An antibody Fv against the chromophore lyase CpcT/CpeT

The starting design is an antibody Fv with no reliably predicted position on its target, the chromophore lyase CpcT/CpeT of Paulinella chromatophora.

Target sequence: MSASLSQLVHQLSARFNNQQQAFDNPPLYAHIVVNCRPLVHLLPGSLLIEQSYAMDPLKPYRIRVLRAQTRDEKLIIFSYSLSDEQKYWGSVYEPERMLKIEEKDLQAIEGCNYIVRKKNSNFIGEVEPGCRCLVDRKGVTTYIVSKFELTNKGEMRTLDRGHNPVTHEQLWGSLGGVFEFNRTTDFSKEIPYDWIEEWKK

Starting design: VH: QVQLVQSGSELKKPGASVKVSCKASGYTFTSYDMNWVRQAPGQGLEWMGWINPRTGDTTYAQGFTGRFVFSLDTSVSTAYLQISSLKAEDTAVYYCAREWYSGYEDFDYWGQGTLVTVSS VL: DIQLTQSPSFLSASVGDRVTITCRASQGIDYYLAWYQQKPGKAPKLLIYKASYLQSGVPSRFSGSGSGTEFTLTISSLQPEDFATYYCQQYNNWPTFGGGTKVEIK

Modelled complex:
Amino acid sequence: MSASLSQLVHQLSARFNNQQQAFDNPPLYAHIVVNCRPLVHLLPGSLLIEQSYAMDPLKPYRIRVLRAQTRDEKLIIFSYSLSDEQKYWGSVYEPERMLKIEEKDLQAIEGCNYIVRKKNSNFIGEVEPGCRCLVDRKGVTTYIVSKFELTNKGEMRTLDRGHNPVTHEQLWGSLGGVFEFNRTTDFSKEIPYDWIEEWKK
Amino acid sequence: QVQLVQSGSELKKPGASVKVSCKASGYTFTSYDMNWVRQAPGQGLEWMGWINPRTGDTTYAQGFTGRFVFSLDTSVSTAYLQISSLKAEDTAVYYCAREWYSGYEDFDYWGQGTLVTVSS
Amino acid sequence: DIQLTQSPSFLSASVGDRVTITCRASQGIDYYLAWYQQKPGKAPKLLIYKASYLQSGVPSRFSGSGSGTEFTLTISSLQPEDFATYYCQQYNNWPTFGGGTKVEIK
């Protein structure tokens, strides 16, 4: 179990970019950058994630703190929002600003955890069931259906869709299908050794 | 409810071709990679490669990069293995096997196998 | 390619016996190992994944252990339905299978 958790955090700790897909398929795929970077001063498994359009990397459309842990022999990524999100936009590019994020700034987002399964060297995560992960986008509240895959070759594939909480109609999400990201920067060597040692216990 | 149903056994002569089908049901076909595994009579299991049903991308194990072709028809949730220029050494049971979302996983569901016999 | 060596290749045992099968990898594969059971004329059946996790519906007499390069499958009390061939498979990289271990009645 501890080896899988360590590998999950290592594989998540990167910058991902779908440039090839976006340039090969306009206008079907927006050009997205996903940064996921260890918050080394917080509890083990904590990661800052910023998702942005590539043309506007310092204004992410989503910023969260994730915490990867094992629970009931399964891998779970817990999701947290940040108090005063705009204060921290772009912090993923500036380690000194990342260090200013404290545990008291995190608020658990019920229903937005990912249940993660390992297949071979790949991880597959899916937002927990129940249609409870609510996201506001352009003034409309939706619940998110989200699934990701991390491959042993540094690829990340994602599917994100927003649905009406009452009618369940899809209101937004990819028209062209699954987003396909490549790993462009590796942050895994920033993972503290004490996290790895704590997971061995 | 997940099922992989393969086409029936084949008896072929050397130099012929064969196309084995694997029809999937009970799950979203494009969410899982499809693998092919060979087992010669009295021998062990040998991974031949996989195909990604979302992209059509294929990977062939060493030794399977010539006469062996994987393909799909997603409209009927079916994967195919075509073997051309058949040789006696191609006599084997051929299995399709599903894996979750990528090309490097354990195989949770298998087809029943298709025996291909190549004899003069 | 990562080679898997199973031992023994053949094993004769009685109902009720404890059976241990080993699988050794040519390089480190962490926990990325599965065990399959295959009966004559049937497709392989997944027993163990991630070296030690029991697949749903598999009896608790089956267990797996190991990491890195050395792994074991154990059947704590062999039953009549357990006479079969067992294969290990690694998936740290492109999948490869061990040569198999045939378990027969003594």
């Amino acid at each position: 179990m501890s080896a899988s958790l360590s590998q999950l955090v290592h594989q998540l700790s990167a910058r991902f970019n779908n440039q090839q897909q976006a340039f090969d398929n306009p206008p079907l795929y927006a050009h997205i950058v996903v940064n996921c970077r260890p918050l080394v001063h917080l509890l083990p498994g904590s990661l800052l994630i910023e998702q942005s359009y590539a043309m506007d990397p310092l204004k992410p459309y989503r910023i969260r703190v994730l915490r990867a842990q094992t629970r009931d022999e399964k891998l779970i990524i817990f999701s947290y929002s940040l108090s005063d999100e705009q204060k921290y936009w772009g912090s993923v590019y500036e380690p000194e600003r990342m260090l200013k994020i404290e545990e008291k700034d995190l608020q658990a987002i019920e229903g937005c955890n990912y249940i993660v399964r390992k297949k071979n060297s790949n991880f597959i995560g899916e937002v927990e069931p129940g249609c409870r992960c609510l996201v506001d986008r352009k003034g409309v509240t939706t619940y998110i259906v989200s699934k990701f895959e991390l491959t042993n070759k540094g690829e990340m594939r994602t599917l994100d869709r927003g649905h009406n909480p009452v009618t369940h109609e899809q209101l937004w999400g990819s028209l062209g299908g699954v987003f396909e990201f490549n790993r462009t920067t590796d942050f895994s060597k920033e993972i503290p050794y004490d996290w790895i040692e704590e997971w061995k216990k | 409810q997940v099922q992989l149903v393969q086409s029936g056994s084949e008896l072929k002569k050397p130099g012929a071709s064969v196309k084995v089908s694997c029809k999937a049901s009970g799950y979203t076909f494009t969410s899982y990679d499809m693998n092919w595994v060979r087992q010669a009579p009295g021998q062990g299991l040998e991974w031949m490669g996989w195909i990604n049903p979302r992209t059509g991308d294929t990977t062939y194990a060493q030794g399977f990069t010539g006469r062996f072709v994987f393909s799909l028809d997603t409209s009927v949730s079916t994967a195919y293995l075509q073997i051309s220029s058949l040789k006696a050494e191609d006599t084997a049971v051929y299995y399709c096997a599903r894996e979750w979302y990528s090309g490097y996983e354990d195989f949770d569901y298998w087809g029943q196998g298709t025996l291909v016999t190549v004899s003069s | 390619d990562i080679q898997l060596t199973q031992s023994p290749s053949f094993l004769s045992a009685s109902v009720g016996d404890r059976v241990t099968i080993t699988c050794r990898a040519s390089q480190g594969i962490d926990y990325y190992l599965a065990w399959y059971q295959q009966k004559p004329g049937k497709a392989p059946k997944l027993l163990i994944y991630k070296a030690s996790y029991l697949q749903s519906g598999v009896p608790s007499r089956f267990s797996g252990s190991g990491s890195g390069t050395e792994f074991t499958l154990t059947i704590s009390s062999l039953q009549p339905e357990d006479f079969a061939t067992y294969y290990c498979q690694q998936y740290n990289n492109w999948p490869t299978f061990g040569g198999g271990t045939k378990v027969e009645i003594k």

All structures are predicted, and each substitution's effect is inferred from the computed interface, not measured. Residues are numbered sequentially along each chain. Each step modifies the best design so far, called the template, and is compared with it.

The first step puts lysine in place of heavy-chain Tyr104, threonine in place of light-chain Tyr91 and tyrosine in place of light-chain Asn92. None of the old residues has a defined partner. The variant ranks just as poorly as the start and its placement remains uncertain, so the template is unchanged.

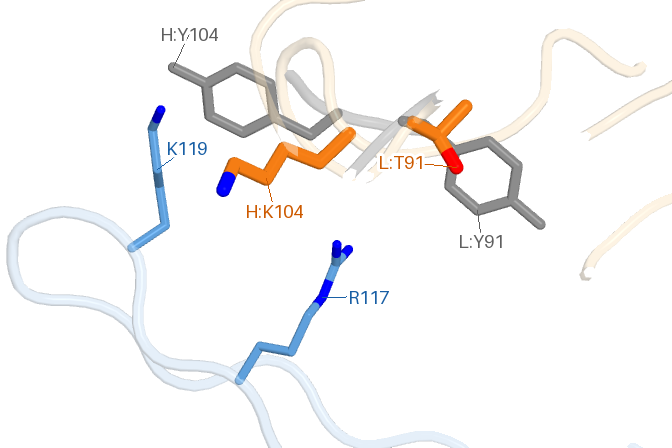
Heavy-chain Tyr104 to lysine and light-chain Tyr91 to threonine, with the old binder overlaid on the new pose, old side chains gray, new ones orange, and target Arg117 and Lys119 blue. Each close-up shows one of several predicted models, with close polar atoms joined by dashes; the text goes by what most predictions agree on, which may be fewer bonds.

The second step tries arginine in place of heavy-chain Glu105, leucine in place of light-chain Tyr32 and asparagine in place of light-chain Tyr91. The calculation is indifferent. There are still no dependable contacts to interpret, and the starting design stays.

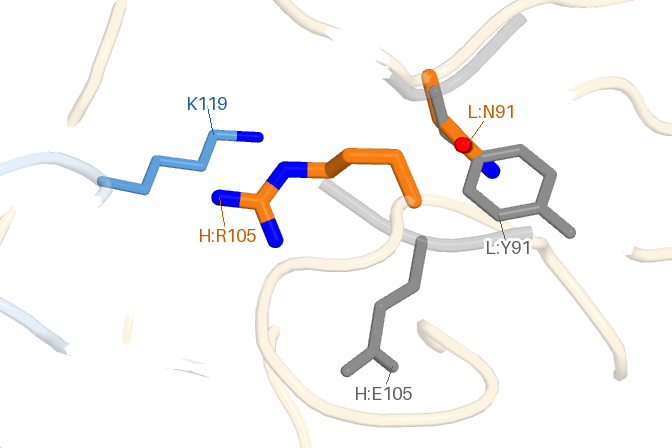
Heavy-chain Glu105 to arginine and light-chain Tyr91 to asparagine, with target Lys119 and the old binder overlaid on the new pose.

Next come phenylalanine in place of heavy-chain Tyr101, in CDR-H3, and tyrosine and isoleucine in place of light-chain Lys50 and Tyr53, in CDR-L2. This combination is favored by the calculation and becomes the template. A defined pose appears, with heavy-chain Phe101 lying against target strand residues Lys147, Phe148, Glu149 and Arg157, and loop residue Val178. Light-chain Tyr50 meets target Glu126 and Pro129, while light-chain Ile53 touches target Val145. A nonpolar ring plausibly suits the hydrocarbon stems of the charged strand residues, although this step cannot apportion credit.

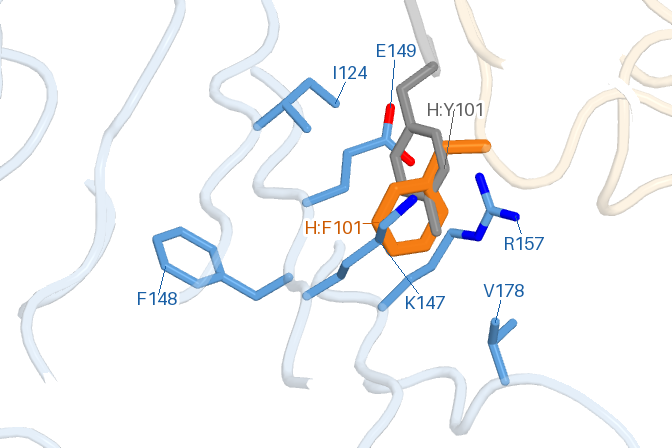
Heavy-chain Tyr101 to phenylalanine among target Ile124, Lys147, Phe148, Glu149, Arg157 and Val178.

Glutamine then goes in place of light-chain Tyr32, a CDR-L1 residue resting against target Arg117. The design ranks lower and is set aside. Its pose becomes uncertain, suggesting that the flat ring gives the arginine support that a flexible amide cannot.

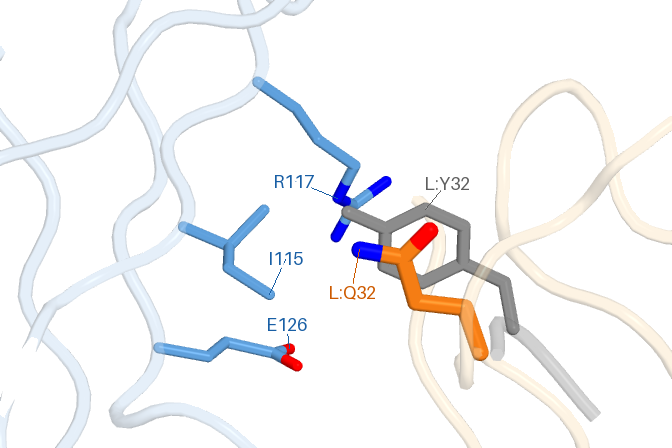
Light-chain Tyr32 to glutamine near target Ile115, Arg117 and Glu126.

The fifth step puts threonine in place of light-chain Ile53, the residue touching target Val145. The modelled interaction gets much stronger, and the substitution is kept. Threonine contacts target Cys131 instead, and light-chain Tyr50 gains a hydrogen bond to the backbone of target Val127. The smaller, more polar side chain may let CDR-L2 settle more closely against this stretch.

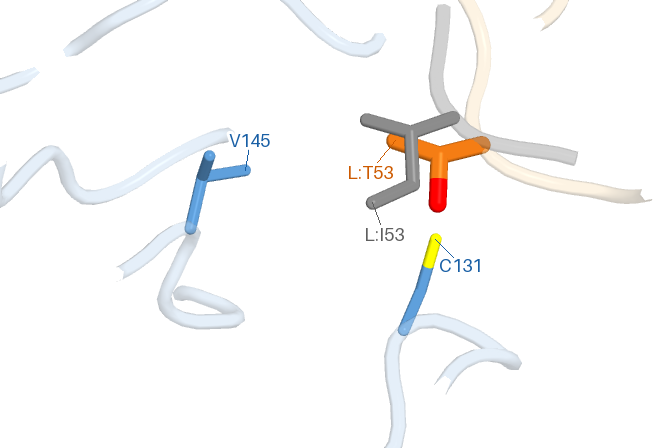
Light-chain Ile53 to threonine with target Cys131 and Val145.

Besides making that bond, light-chain Tyr50 now lies against target Glu126, Glu128 and Pro129. With tryptophan in its place, the design is slightly inferior by the score, so tyrosine stays. Tryptophan preserves the backbone bond and exchanges target Glu128 for Ile115. Elsewhere, the backbone of light-chain Asn92 bonds to target Arg117, while heavy-chain Trp100 loses contact with target Lys147. The larger ring seems to fit at the price of a small shift across the interface.

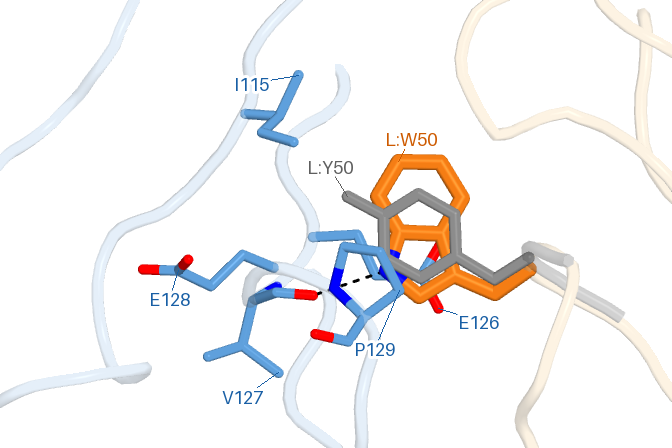
Light-chain Tyr50 to tryptophan beside target Ile115, Glu126, Val127, Glu128 and Pro129.

In heavy-chain CDR-H3, the seventh step introduces phenylalanine in place of Trp100, tryptophan in place of Phe101 and alanine in place of Asp106. Of these, Trp100 contacts target Lys147 and Leu159, Phe101 occupies the patch around target Phe148, and Asp106 has no consistent partner. The set is expected to hurt and is dropped. The new Phe100 retains its predecessor's partners, and Trp101 extends to target Thr158 and Leu159, so the contacts do not readily explain the decline.

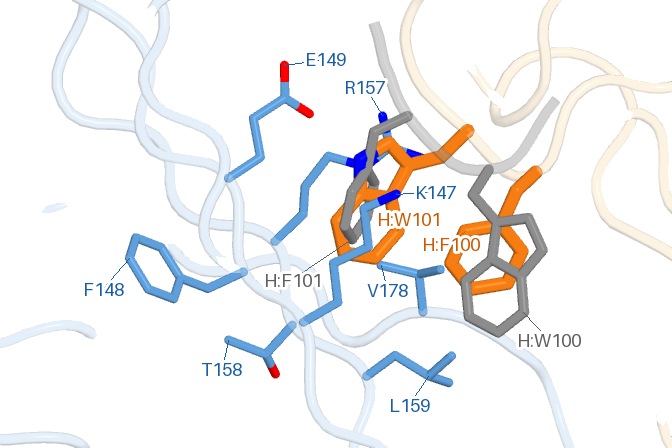
Heavy-chain Trp100 to phenylalanine and Phe101 to tryptophan against target Lys147, Phe148, Arg157 and Leu159.

The same two aromatic substitutions are then combined with tyrosine in place of heavy-chain Asp106. This version is also disfavored, leaving the template intact. The tyrosine only grazes target Lys147, and heavy-chain Trp101 adds target Thr158 to the original patch. The shared ring exchange could be responsible, but both variants also remove the aspartate.

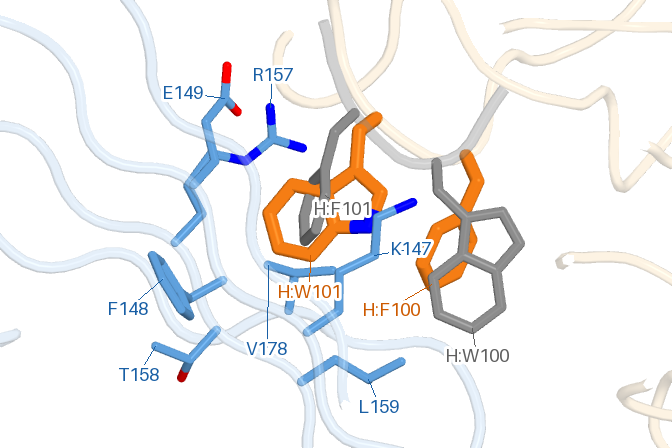
Heavy-chain Trp100 to phenylalanine and Phe101 to tryptophan with target Lys147, Glu149, Thr158 and Val178.

The ninth step puts glutamine in place of heavy-chain Trp100, still resting on target Lys147 and Leu159, and glutamate in place of heavy-chain Gly103, which brushes target Lys119. The pair ranks far higher, and both enter the template. The glutamine hydrogen-bonds to target Lys147 and Arg161. New backbone hydrogen bonds link heavy-chain Phe101 to target Arg157, heavy-chain Tyr104 to target Arg117, and light-chain Asn92 to target Lys119. A slender amide probably complements these basic residues better than a bulky indole does. The glutamate's contribution is unclear, since it sits near the like charge of target Glu149.

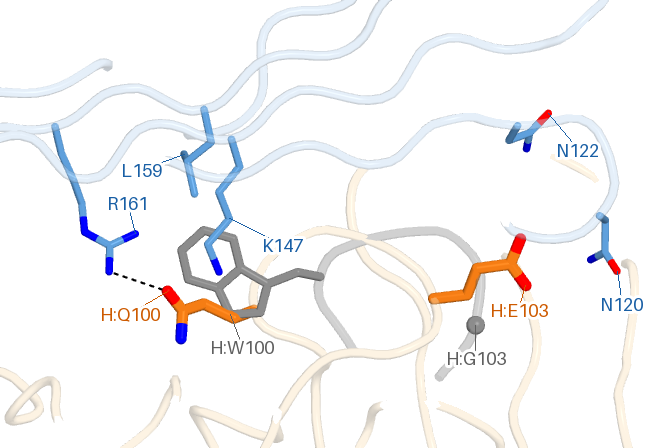
Heavy-chain Trp100 to glutamine and Gly103 to glutamate with target Asn120, Asn122, Lys147, Leu159 and Arg161.

Methionine is next tried in place of light-chain Tyr49, a framework residue hydrogen-bonded to target Arg161, along with isoleucine in place of light-chain Thr53, which touches target Cys131. The modelled interaction gets much weaker, and neither is retained. Methionine finds no lasting contact, and isoleucine returns to target Val145. Target Arg161 also loses its bond to heavy-chain Gln100 and ends up near the positive charge of heavy-chain Arg98. Stripping this target arginine of partners is a likely cost, added to the reversal of the earlier threonine gain.

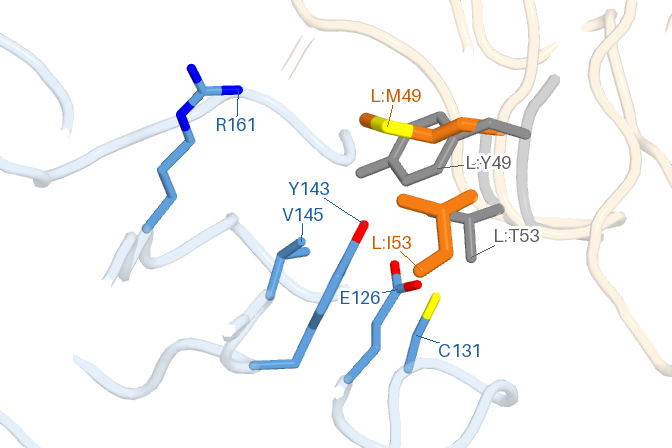
Light-chain Tyr49 to methionine and Thr53 to isoleucine near target Cys131, Val145 and Arg161.

Another step places tryptophan and glycine back at heavy-chain positions 100 and 103, where glutamine bonds to target Lys147 and Arg161 and glutamate neighbors target Glu149. It adds histidine in place of light-chain Tyr50, which lies along target residues 126 to 129. The calculation strongly disfavors the result, and the template holds. The heavy-chain residues resume their former contacts. Histidine bonds to target Glu126 and touches Pro129 but lacks the bond to the Val127 backbone. Undoing the ninth step could explain the loss by itself, so histidine's effect is unresolved.

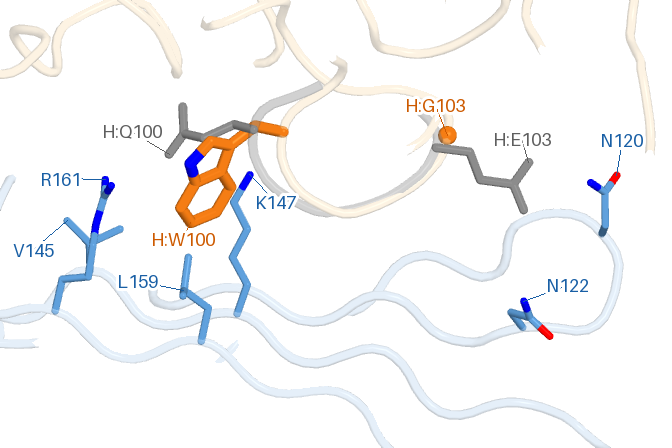
Heavy-chain Gln100 to tryptophan and Glu103 to glycine with target Asn120, Asn122, Lys147, Leu159 and Arg161.

The twelfth step combines phenylalanine in place of heavy-chain Gln100, tyrosine in place of heavy-chain Phe101 and arginine in place of light-chain Thr53. On the target, the old residues engage Lys147 and Arg161, the Phe148 patch, and Cys131, respectively. Far inferior by the score, the variant is discarded. It has no trustworthy pose, and lost hydrogen bonds, an added hydroxyl or crowding by arginine could each contribute.

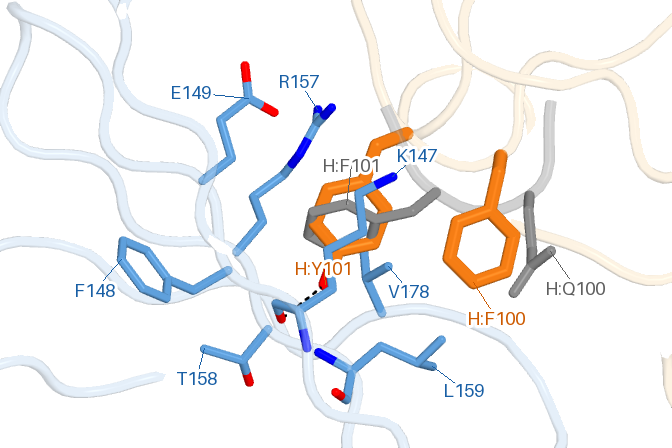
Heavy-chain Gln100 to phenylalanine and Phe101 to tyrosine with target Lys147, Phe148, Arg157 and Leu159.

Phenylalanine in place of heavy-chain Gln100 is then paired with tyrosine in place of heavy-chain Glu105, which forms salt bridges with target Arg117 and Lys147 while lying near target Glu126. This design ranks lower and is not adopted. Phenylalanine rests on target Lys147 and Leu159 without glutamine's hydrogen bonds, and tyrosine has no stable partner. Gains elsewhere, including a salt bridge from heavy-chain Arg54 to target Glu155, apparently fail to offset the lost polar pairing.

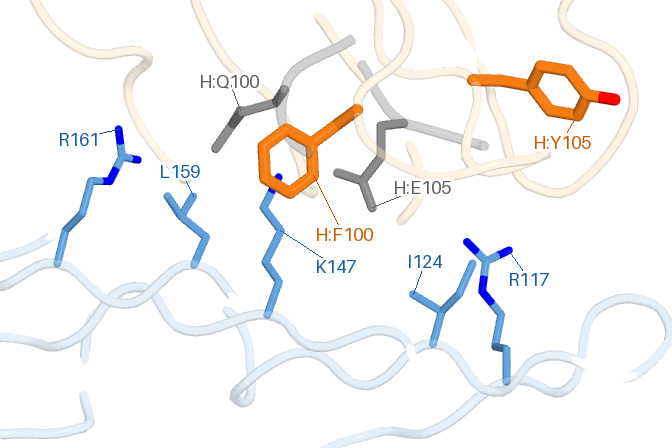
Heavy-chain Gln100 to phenylalanine and Glu105 to tyrosine with target Arg117, Lys147, Leu159 and Arg161.

The fourteenth step changes one residue, putting tyrosine in place of heavy-chain Phe101, which contacts target residues 147 to 149, 157 to 159 and Val178. The substitution is expected to hurt greatly, and phenylalanine stays. One added hydroxyl is enough to leave the pose undefined, perhaps because the site offers it neither room nor a hydrogen-bond partner. This alone could account for the twelfth step, and it suggests that phenylalanine matters in the third.

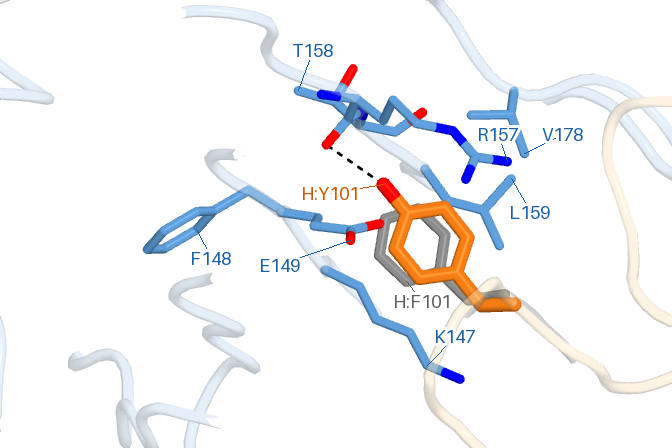
Heavy-chain Phe101 to tyrosine among target Lys147, Phe148, Glu149, Arg157, Thr158, Leu159 and Val178.

The best design is the template from the ninth step, which ranks far higher than the start and has a confidently predicted interface. It carries heavy-chain Gln100, Phe101 and Glu103 with light-chain Tyr50 and Thr53.

Final design: VH: QVQLVQSGSELKKPGASVKVSCKASGYTFTSYDMNWVRQAPGQGLEWMGWINPRTGDTTYAQGFTGRFVFSLDTSVSTAYLQISSLKAEDTAVYYCAREQFSEYEDFDYWGQGTLVTVSS VL: DIQLTQSPSFLSASVGDRVTITCRASQGIDYYLAWYQQKPGKAPKLLIYYASTLQSGVPSRFSGSGSGTEFTLTISSLQPEDFATYYCQQYNNWPTFGGGTKVEIK

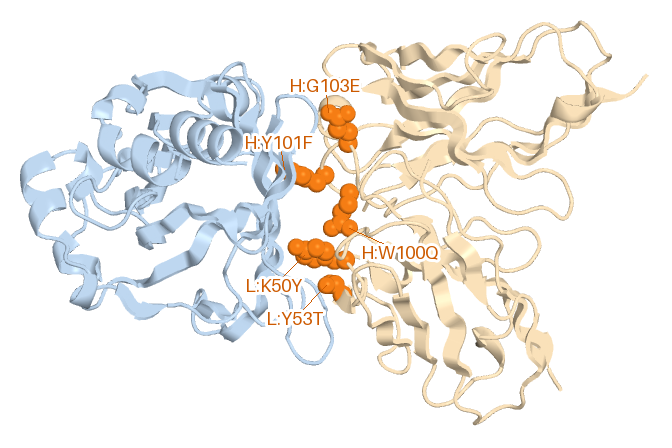
The final complex, with the target pale blue, the binder pale orange and side chains that differ from the start as orange spheres.

Against this target, the predictions favor a nonpolar anchor surrounded by polar partners for basic side chains. Heavy-chain Phe101 supplies the anchor on the strands around target Phe148. Nearby, an amide at heavy-chain 100, a carboxylate at heavy-chain 105 and the hydroxyl of light-chain Tyr49 together engage target Arg117, Lys147 and Arg161, although these positions are tested only in combinations. In the light chain, the calculation also prefers tyrosine at 32 against target Arg117, tyrosine narrowly over tryptophan at 50 beside target Val127, and a small polar threonine at 53 against target Cys131.

The predictions argue against tyrosine at heavy-chain 101, glutamine at light-chain 32 and isoleucine at light-chain 53. With less certainty, they also disfavor aromatic residues at heavy-chain 100, tryptophan at heavy-chain 101, and changes that deprive the target's basic residues of their polar partners.